Scientist: Our target is a halobacterial output domain-containing protein from Haloarcula, a salt-loving archaeon; what we have may be only one domain of it. The binder is a 94-residue minibinder.
Target sequence: MMDNTTEHTGTVQNSETIKTAIKRVIANLEGCPASKLGTLSHCVNITNLNDIVSSNPTPDEKAQSVLFSYCGYEVVVYCDRTIEVTA
Starting binder sequence: MSRRLLRRFVRKVARRSKKLVREELGDGEFKYMKIYKLKSSKHPPYQLLIIYELNGKNIELEAYLYLDEDKLTAEIEARDSDYSFSDKFTVPLQ

The two are predicted to dock like this:
Amino acid sequence: MMDNTTEHTGTVQNSETIKTAIKRVIANLEGCPASKLGTLSHCVNITNLNDIVSSNPTPDEKAQSVLFSYCGYEVVVYCDRTIEVTA
Amino acid sequence: MSRRLLRRFVRKVARRSKKLVREELGDGEFKYMKIYKLKSSKHPPYQLLIIYELNGKNIELEAYLYLDEDKLTAEIEARDSDYSFSDKFTVPLQ
């Protein structure tokens, strides 16, 4: 199967946490309630995720993105609150 | 560099770093990676922090990505003072 990567994009909504947003996006892909998903903090440092989606610009030390595996997906969270998921 | 191209190169770095950890320390589990875009002219354009878990301990690597007109060079090194290993490789841009 040649270069057939499936990508899905989500955005962290104003009223939800990054944890909630990631679980929502993945739950939709899995077709199950978010409560059925594994614990996110086992796959990535939640504080790092929260720092990434902070609304204020930060110096050069702020990460542009964080990449991790969750529920068998490759997940990338960007500082502009974009979530990209690759199966 | 576009997000798509950067993601491709980051995946290559991840694969190479897994091989490096396996050869030097053992089969570690990839946990996550943080990607930094550096603004200073004295630094490579991107710095990666790569985290593996092995035997209940975190193994931290750093990688630096240098962009040329037609190639990407990556330098990977252990961040922990107890380890002294590194790798360097280059891939052409398409």
Where does the binder sit?

Colleague: On a face built mostly from target strands, flanked by a helix and loops. The binder's strand 1 runs beside the target strand holding Glu61 to Ser69, and binder Met33 and Ile35 pair with it through their backbones. The binder's helix 1 points Arg3, Arg4, Arg7 and Arg11 at the target acids Glu7, Glu74, Asp80 and Glu84. All of this is computed: the structures are models, and every verdict on binding comes from a model's view of the interface, with nothing measured.

Scientist: If Arg7 to Gly and Lys34 to Arg were made together, would binding to the target suffer?

Colleague: Yes, binding is predicted to suffer badly, so the parent stays. In the parent, Arg7 on helix 1 forms salt bridges with target Glu7 and Glu84, while Lys34 on strand 1 hydrogen-bonds to target Asn48 and packs against Asn48 and Ala63. With both changes, the model can't place the binder with confidence. Gly has no charge to offer the two acids, which may matter, but the changes aren't separated.

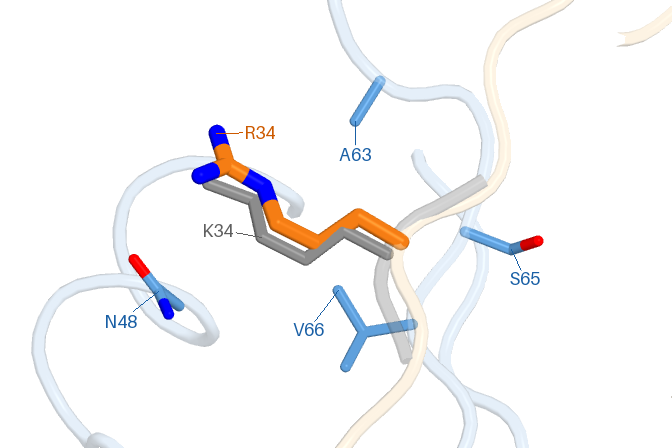
Close-up of Lys34 to Arg, old side chain gray and new one orange, with target residues Asn48, Ala63, Ser65 and Val66 in blue. Throughout, dashed lines are the polar contacts of just the one model drawn; the text follows the consensus of the predictions, so the two can differ.

Scientist: Relative to the parent, is the design with Met33 to Phe and Lys34 to Ser a tighter or a looser binder?

Colleague: Much looser, by prediction, and the parent stands. Met33 sits mid-strand, its backbone hydrogen-bonded to the backbone of target Leu67. Lys34 is the neighbor that reaches Asn48 and Ala63. The changed pair leaves no dependable docked arrangement. Ser is far smaller than Lys and probably covers less of that surface, though bulky Phe33 could equally be at fault.

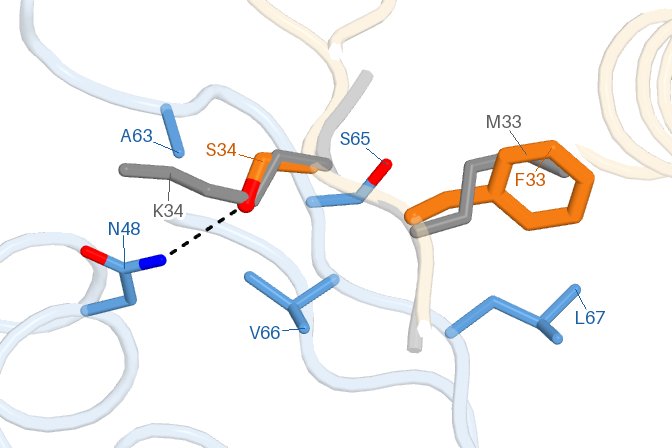
Close-up of Met33 to Phe and Lys34 to Ser, with target residues Asn48, Ala63, Ser65, Val66 and Leu67.

Scientist: What's Met33 to Val, on its own, likely to do to binding?

Colleague: Likely enhance it, so this design becomes the parent. The backbone pairing with target Leu67 is kept. Elsewhere, binder Arg7 now packs on target Val76, and binder Tyr32 on Asn45 and Val66. My inference is that a smaller nonpolar side chain lets the strand settle more closely.

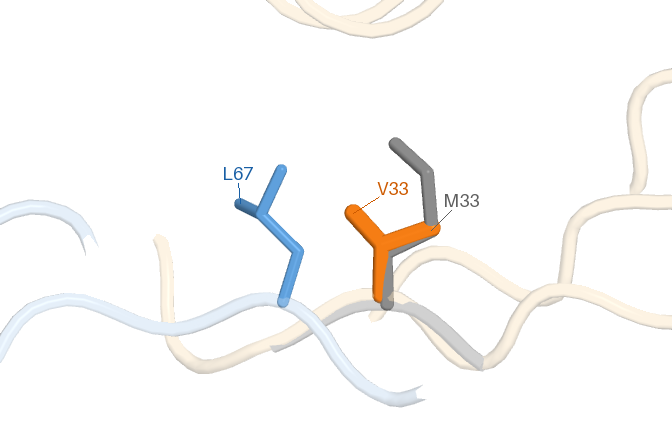
Close-up of Met33 to Val beside target Leu67.

Scientist: From that parent, does the design with Arg7 to Lys and Val91 to Ser lose or gain affinity?

Colleague: It is predicted to gain affinity, and it is the new parent. Lys7 keeps everything Arg7 had: salt bridges with target Glu7 and Glu84, and packing on Val76. Residue 91, on strand 5, has no steady target contact before or after. Binder Arg4 even loses its salt bridge with Glu7, so the contacts don't explain the gain.

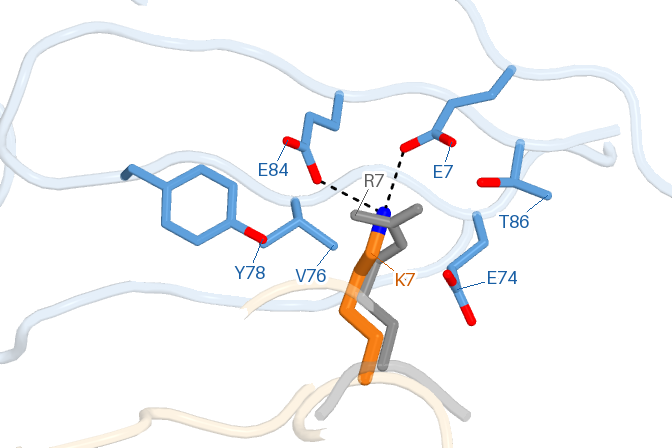
Close-up of Arg7 to Lys, with target residues Glu7, Glu74, Val76, Tyr78, Glu84 and Thr86.

Scientist: Would you keep or drop a design with Leu5 to Lys?

Colleague: Drop it; binding is expected to suffer severely. Leu5 is on helix 1 but has no steady contact with the target, yet the predicted complex falls apart. The harm may therefore start inside the binder, where a charge replaces a nonpolar side chain.

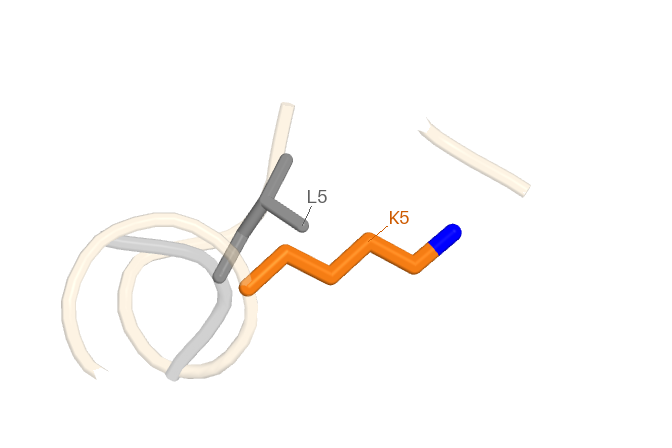
Close-up of Leu5 to Lys, laid onto the parent's pose, with no target residue near enough to be drawn.

Scientist: If Lys31 to Asn and Tyr36 to Phe were made, would binding suffer?

Colleague: Yes, heavily, according to the model, and the parent is unchanged. Both residues are on strand 1. Lys31 hydrogen-bonds to the backbone of target His42, and Tyr36 packs on target Lys62 and Ala63. Neither contact survives in a pose the model trusts. Asn is shorter than Lys and may fall short of His42; Phe keeps the ring at 36 but not the hydroxyl.

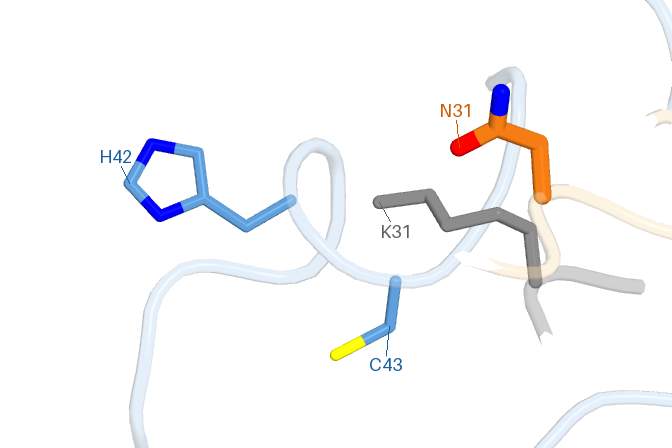
Close-up of Lys31 to Asn, with target residues His42 and Cys43.

Scientist: And with Lys31 to Tyr and Tyr36 to Thr, is the design a tighter or a looser binder than the parent?

Colleague: Far looser, as predicted, so it is set aside. The same two footholds are at stake, Lys31 at His42 and Tyr36 at Lys62 and Ala63, and again no reliable pose emerges. Loss of the positive charge at 31 is common to both designs and is a fair suspect, but position 36 changed each time too.

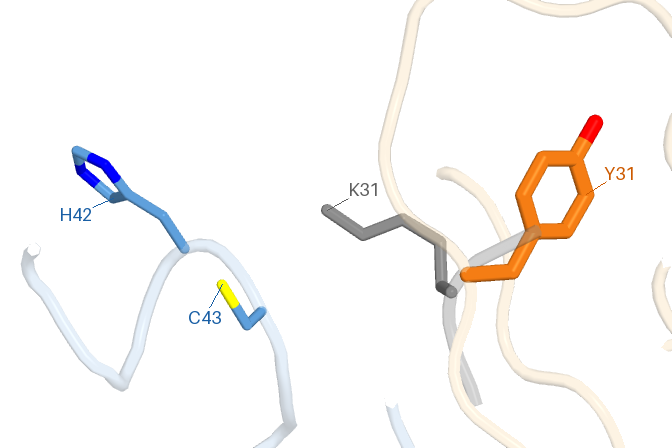
Close-up of Lys31 to Tyr, with target residues His42 and Cys43.

Scientist: What are Val33 to Met and Leu93 to Arg likely to do?

Colleague: Likely diminish binding, clearly though not drastically; the parent holds. Met33 still makes the backbone hydrogen bond with target Leu67, and residue 93, in a loop, has no steady target contact either way. What goes is next door: binder Tyr32 no longer packs on target Val66 and Phe68. The larger Met may disturb that neighbor, though Arg93 can't be ruled out.

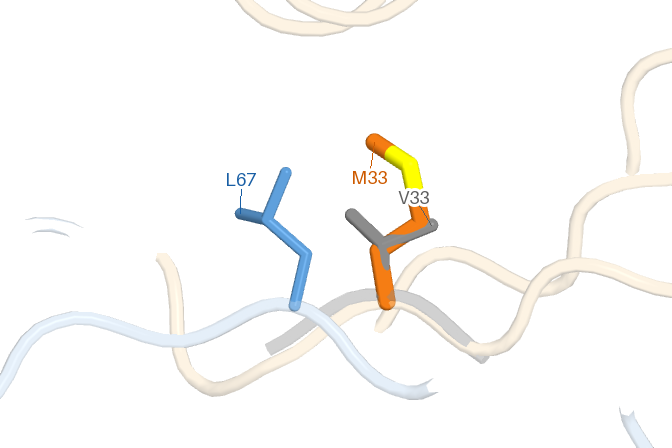
Close-up of Val33 to Met beside target Leu67.

Scientist: I'd be glad to know whether Tyr32 to Arg with Tyr46 to Leu loses or gains affinity.

Colleague: It loses a great deal of predicted affinity, and the parent remains. Tyr32, on strand 1, packs on target Val44, Asn45, Val66 and Phe68 and hydrogen-bonds to Asn48. Tyr46, on strand 2, only grazes target Gln64. The altered binder finds no convincing seat. Arg puts a charge against a largely nonpolar patch, a plausible cost, but Tyr46 to Leu could contribute.

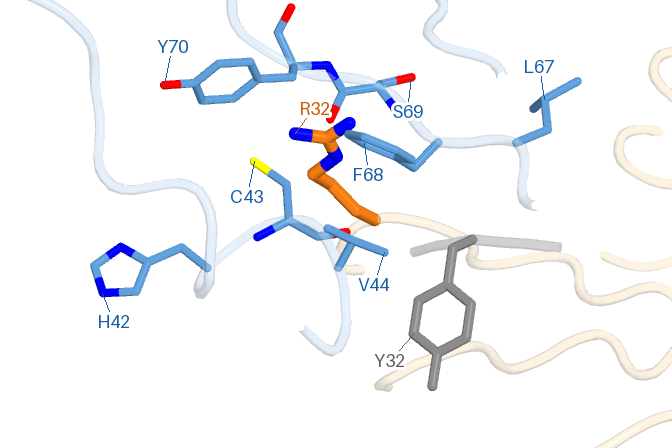
Close-up of Tyr32 to Arg, laid onto the parent's pose, with target residues His42, Cys43, Val44, Leu67, Phe68, Ser69 and Tyr70.

Scientist: Keep or drop Arg3 to Asn with Tyr46 to Ile?

Colleague: Drop it; predicted binding collapses. Arg3, near the start of helix 1, packs on target Tyr78 and forms a salt bridge with Asp80. Neutral Asn can't make that salt bridge, which may be part of the trouble. Tyr46 again had only a slight touch on Gln64, and the two changes aren't told apart.

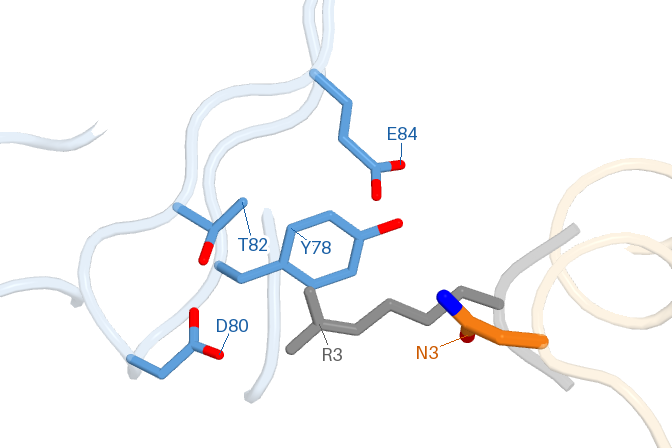
Close-up of Arg3 to Asn, laid onto the parent's pose, with target residues Tyr78, Asp80, Thr82 and Glu84.

Scientist: If Lys7 to Arg and Lys34 to Ile were made, would binding suffer?

Colleague: No, it is predicted to hold about steady, so the parent keeps its place, with Lys at both positions. Arg7 retains the salt bridges with target Glu7 and Glu84 and the packing on Val76, and adds a hydrogen bond to Tyr78. Ile34 still packs on Asn48 but trades Ala63 for Val66. With the charge at 7 preserved, little change seems reasonable.

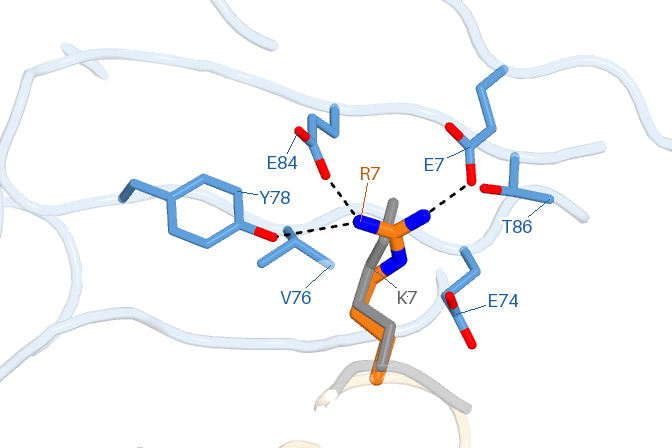
Close-up of Lys7 to Arg, with target residues Glu7, Glu74, Val76, Tyr78, Glu84 and Thr86.

Scientist: Is the design with Lys34 to Ile and Gln47 to Arg tighter or looser than the parent?

Colleague: Tighter, by prediction, and it becomes the parent. Ile34 packs on target Asn48 and Val66. Gln47, on strand 2, had no steady target contact; Arg47 forms a salt bridge with target Glu61. Further along the binder, Lys37 pairs backbone to backbone with target Lys62, Leu38 packs on Glu61, and Lys39 hydrogen-bonds to the backbone of Thr58, while Tyr36 gives up Lys62. The new pairing of opposite charges probably helps, though Arg47 wasn't tried alone.

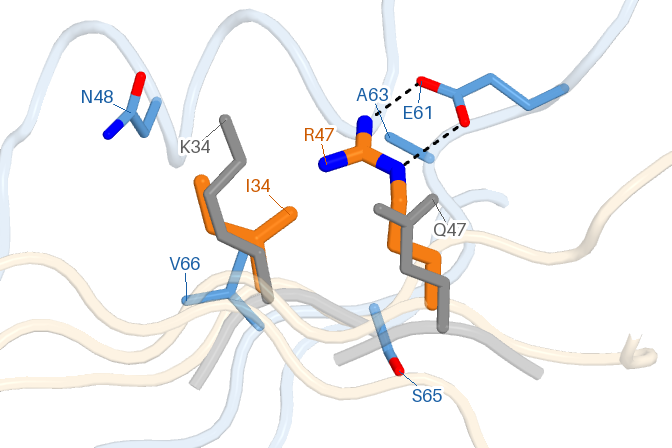
Close-up of Lys34 to Ile and Gln47 to Arg, with target residues Asn48, Glu61, Ala63, Ser65 and Val66.

Scientist: What are Arg11 to Tyr and Tyr32 to His likely to do?

Colleague: Likely diminish binding, by a plain margin; the parent stays. Arg11, on helix 1, has a salt bridge with target Glu74. Tyr11 swaps it for a hydrogen bond to Glu74 plus packing on Glu74 and Leu67. His32 keeps all of Tyr32's contacts. Meanwhile binder Lys31 loses its packing on Cys43, and Val33 its packing on Leu67. Losing the positive charge opposite Glu74 may be the cost, but that is unproven.

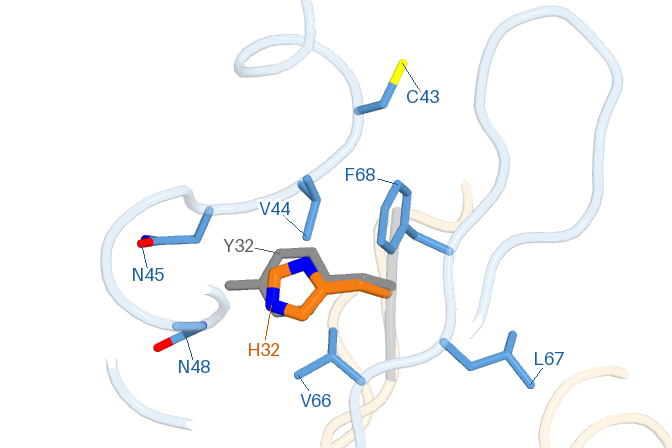
Close-up of Tyr32 to His, with target residues Cys43, Val44, Asn45, Asn48, Val66, Leu67 and Phe68.

Scientist: Does the design with Lys7 to Tyr and Val33 to Thr lose or gain affinity?

Colleague: It is predicted to lose affinity, plainly, so the parent is kept. Tyr7 still packs on target Val76 but has no charge for Glu7 and Glu84, a likely penalty. Thr33 holds the backbone hydrogen bond with Leu67 but not the side-chain packing on it. Binder Lys37 gains packing on Gln64, evidently not enough to compensate.

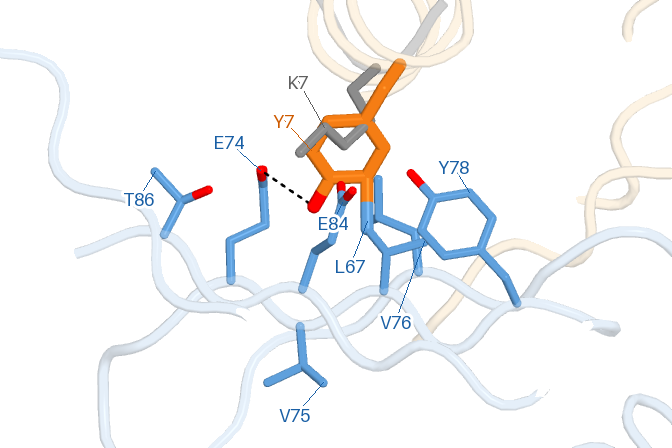
Close-up of Lys7 to Tyr, with target residues Leu67, Glu74, Val75, Val76, Tyr78, Glu84 and Thr86.

Scientist: Keep or drop Tyr32 to Pro with Tyr36 to Asn?

Colleague: Drop it; the model expects a severe loss. Tyr32 has its broad contacts around target Val44, Asn45, Asn48, Val66 and Phe68, and Tyr36 packs on Glu61 and Ala63. Together the changes leave the binder without a credible position. Pro generally fits poorly within a strand, a likely factor, but Asn36 also removes an aromatic ring.

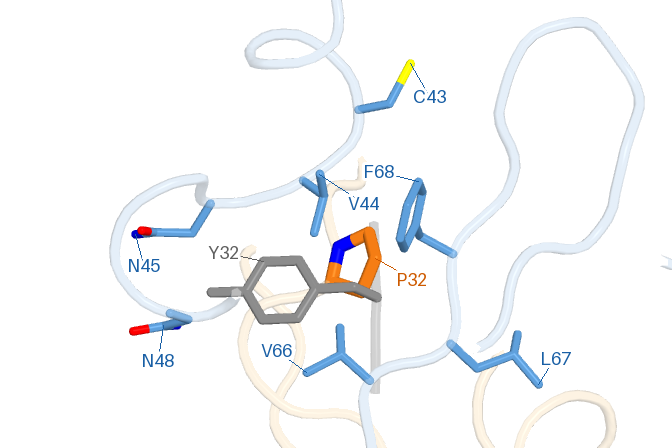
Close-up of Tyr32 to Pro, with target residues Cys43, Val44, Asn45, Asn48, Val66, Leu67 and Phe68.

Scientist: If Tyr32 to Ser were made alone, would binding suffer?

Colleague: No, predicted binding stays about level, and the parent is retained. That is surprising: Ser32 merely brushes target Val44, Val66, Leu67 and Phe68, the hydrogen bond to Asn48 goes, and binder Val33 stops packing on Leu67. The contacts don't explain why so little is lost.

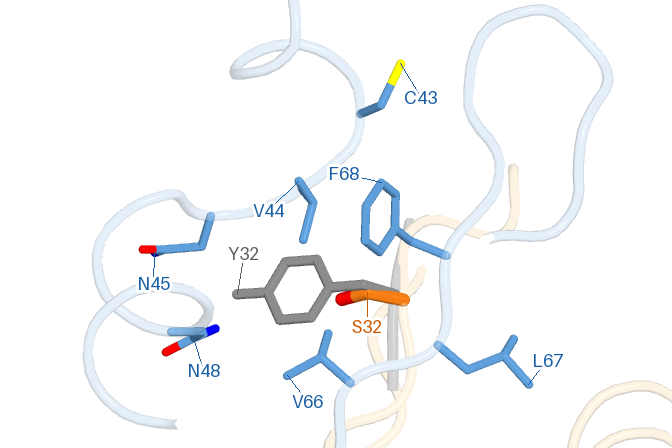
Close-up of Tyr32 to Ser, with target residues Cys43, Val44, Asn45, Asn48, Val66, Leu67 and Phe68.

Scientist: And Tyr32 to Leu with Ile35 to Gln: tighter or looser?

Colleague: Much looser, by prediction; the parent stands. Besides the Tyr32 contacts, this touches Ile35, whose backbone pairs with target Gln64 and Ser65 and which packs on Ser65. No trustworthy pose remains. Since Ser was tolerated at 32, polar Gln in place of nonpolar Ile35 is a suspect, not a proven cause.

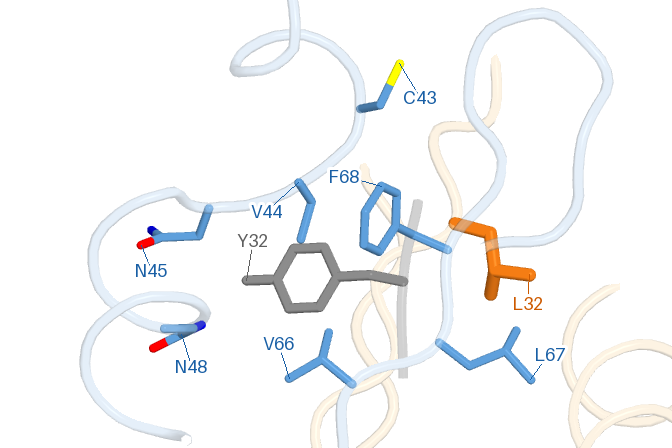
Close-up of Tyr32 to Leu, laid onto the parent's pose, with target residues Cys43, Val44, Asn45, Asn48, Val66, Leu67 and Phe68.

Scientist: So which design ends up best overall?

Colleague: The one with Lys34 to Ile and Gln47 to Arg, which also carries Met33 to Val, Arg7 to Lys and Val91 to Ser. It is predicted to bind far better than the starting design.
Best binder sequence: MSRRLLKRFVRKVARRSKKLVREELGDGEFKYVIIYKLKSSKHPPYRLLIIYELNGKNIELEAYLYLDEDKLTAEIEARDSDYSFSDKFTSPLQ

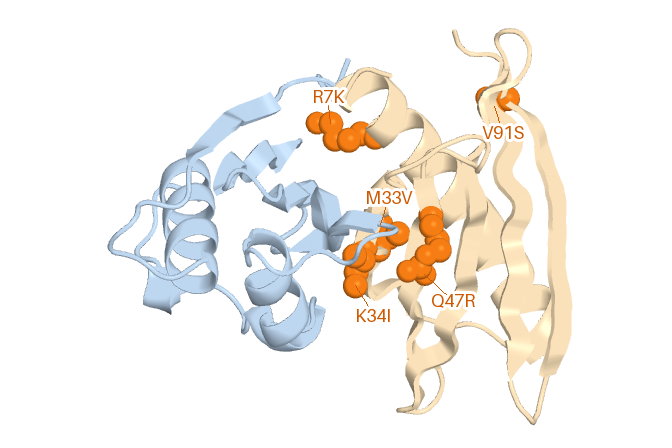
The whole final complex, target pale blue and binder pale orange, with side chains that differ from the start shown as orange spheres.

Scientist: What, then, does this target want from a binder?

Colleague: The predictions favor a positively charged helix beside a well-paired strand. On helix 1, keep Arg3 facing target Asp80, Lys or Arg at 7 facing Glu7 and Glu84, and Arg11 facing Glu74. Every design that removed one of these charges did worse, though always alongside another change. Leu5 is best left nonpolar, even though it doesn't touch the target.

On strand 1, position 33 favors Val: Met was weaker in the one direct comparison, and Phe and Thr fared poorly in combinations. Lys31, Ile35 and Tyr36 look worth keeping, with the same caution about paired changes. Position 34 accepts Ile against Asn48 and Val66. At 32, Tyr makes the most contacts and Ser is tolerated, while Arg, Pro and Leu each appeared in designs that failed badly. On strand 2, Arg47 opposite Glu61 looks useful.

What to avoid, then, is stripping positive charge from the helix, or putting bulk at 33. Whether any of these designs really binds is still unknown.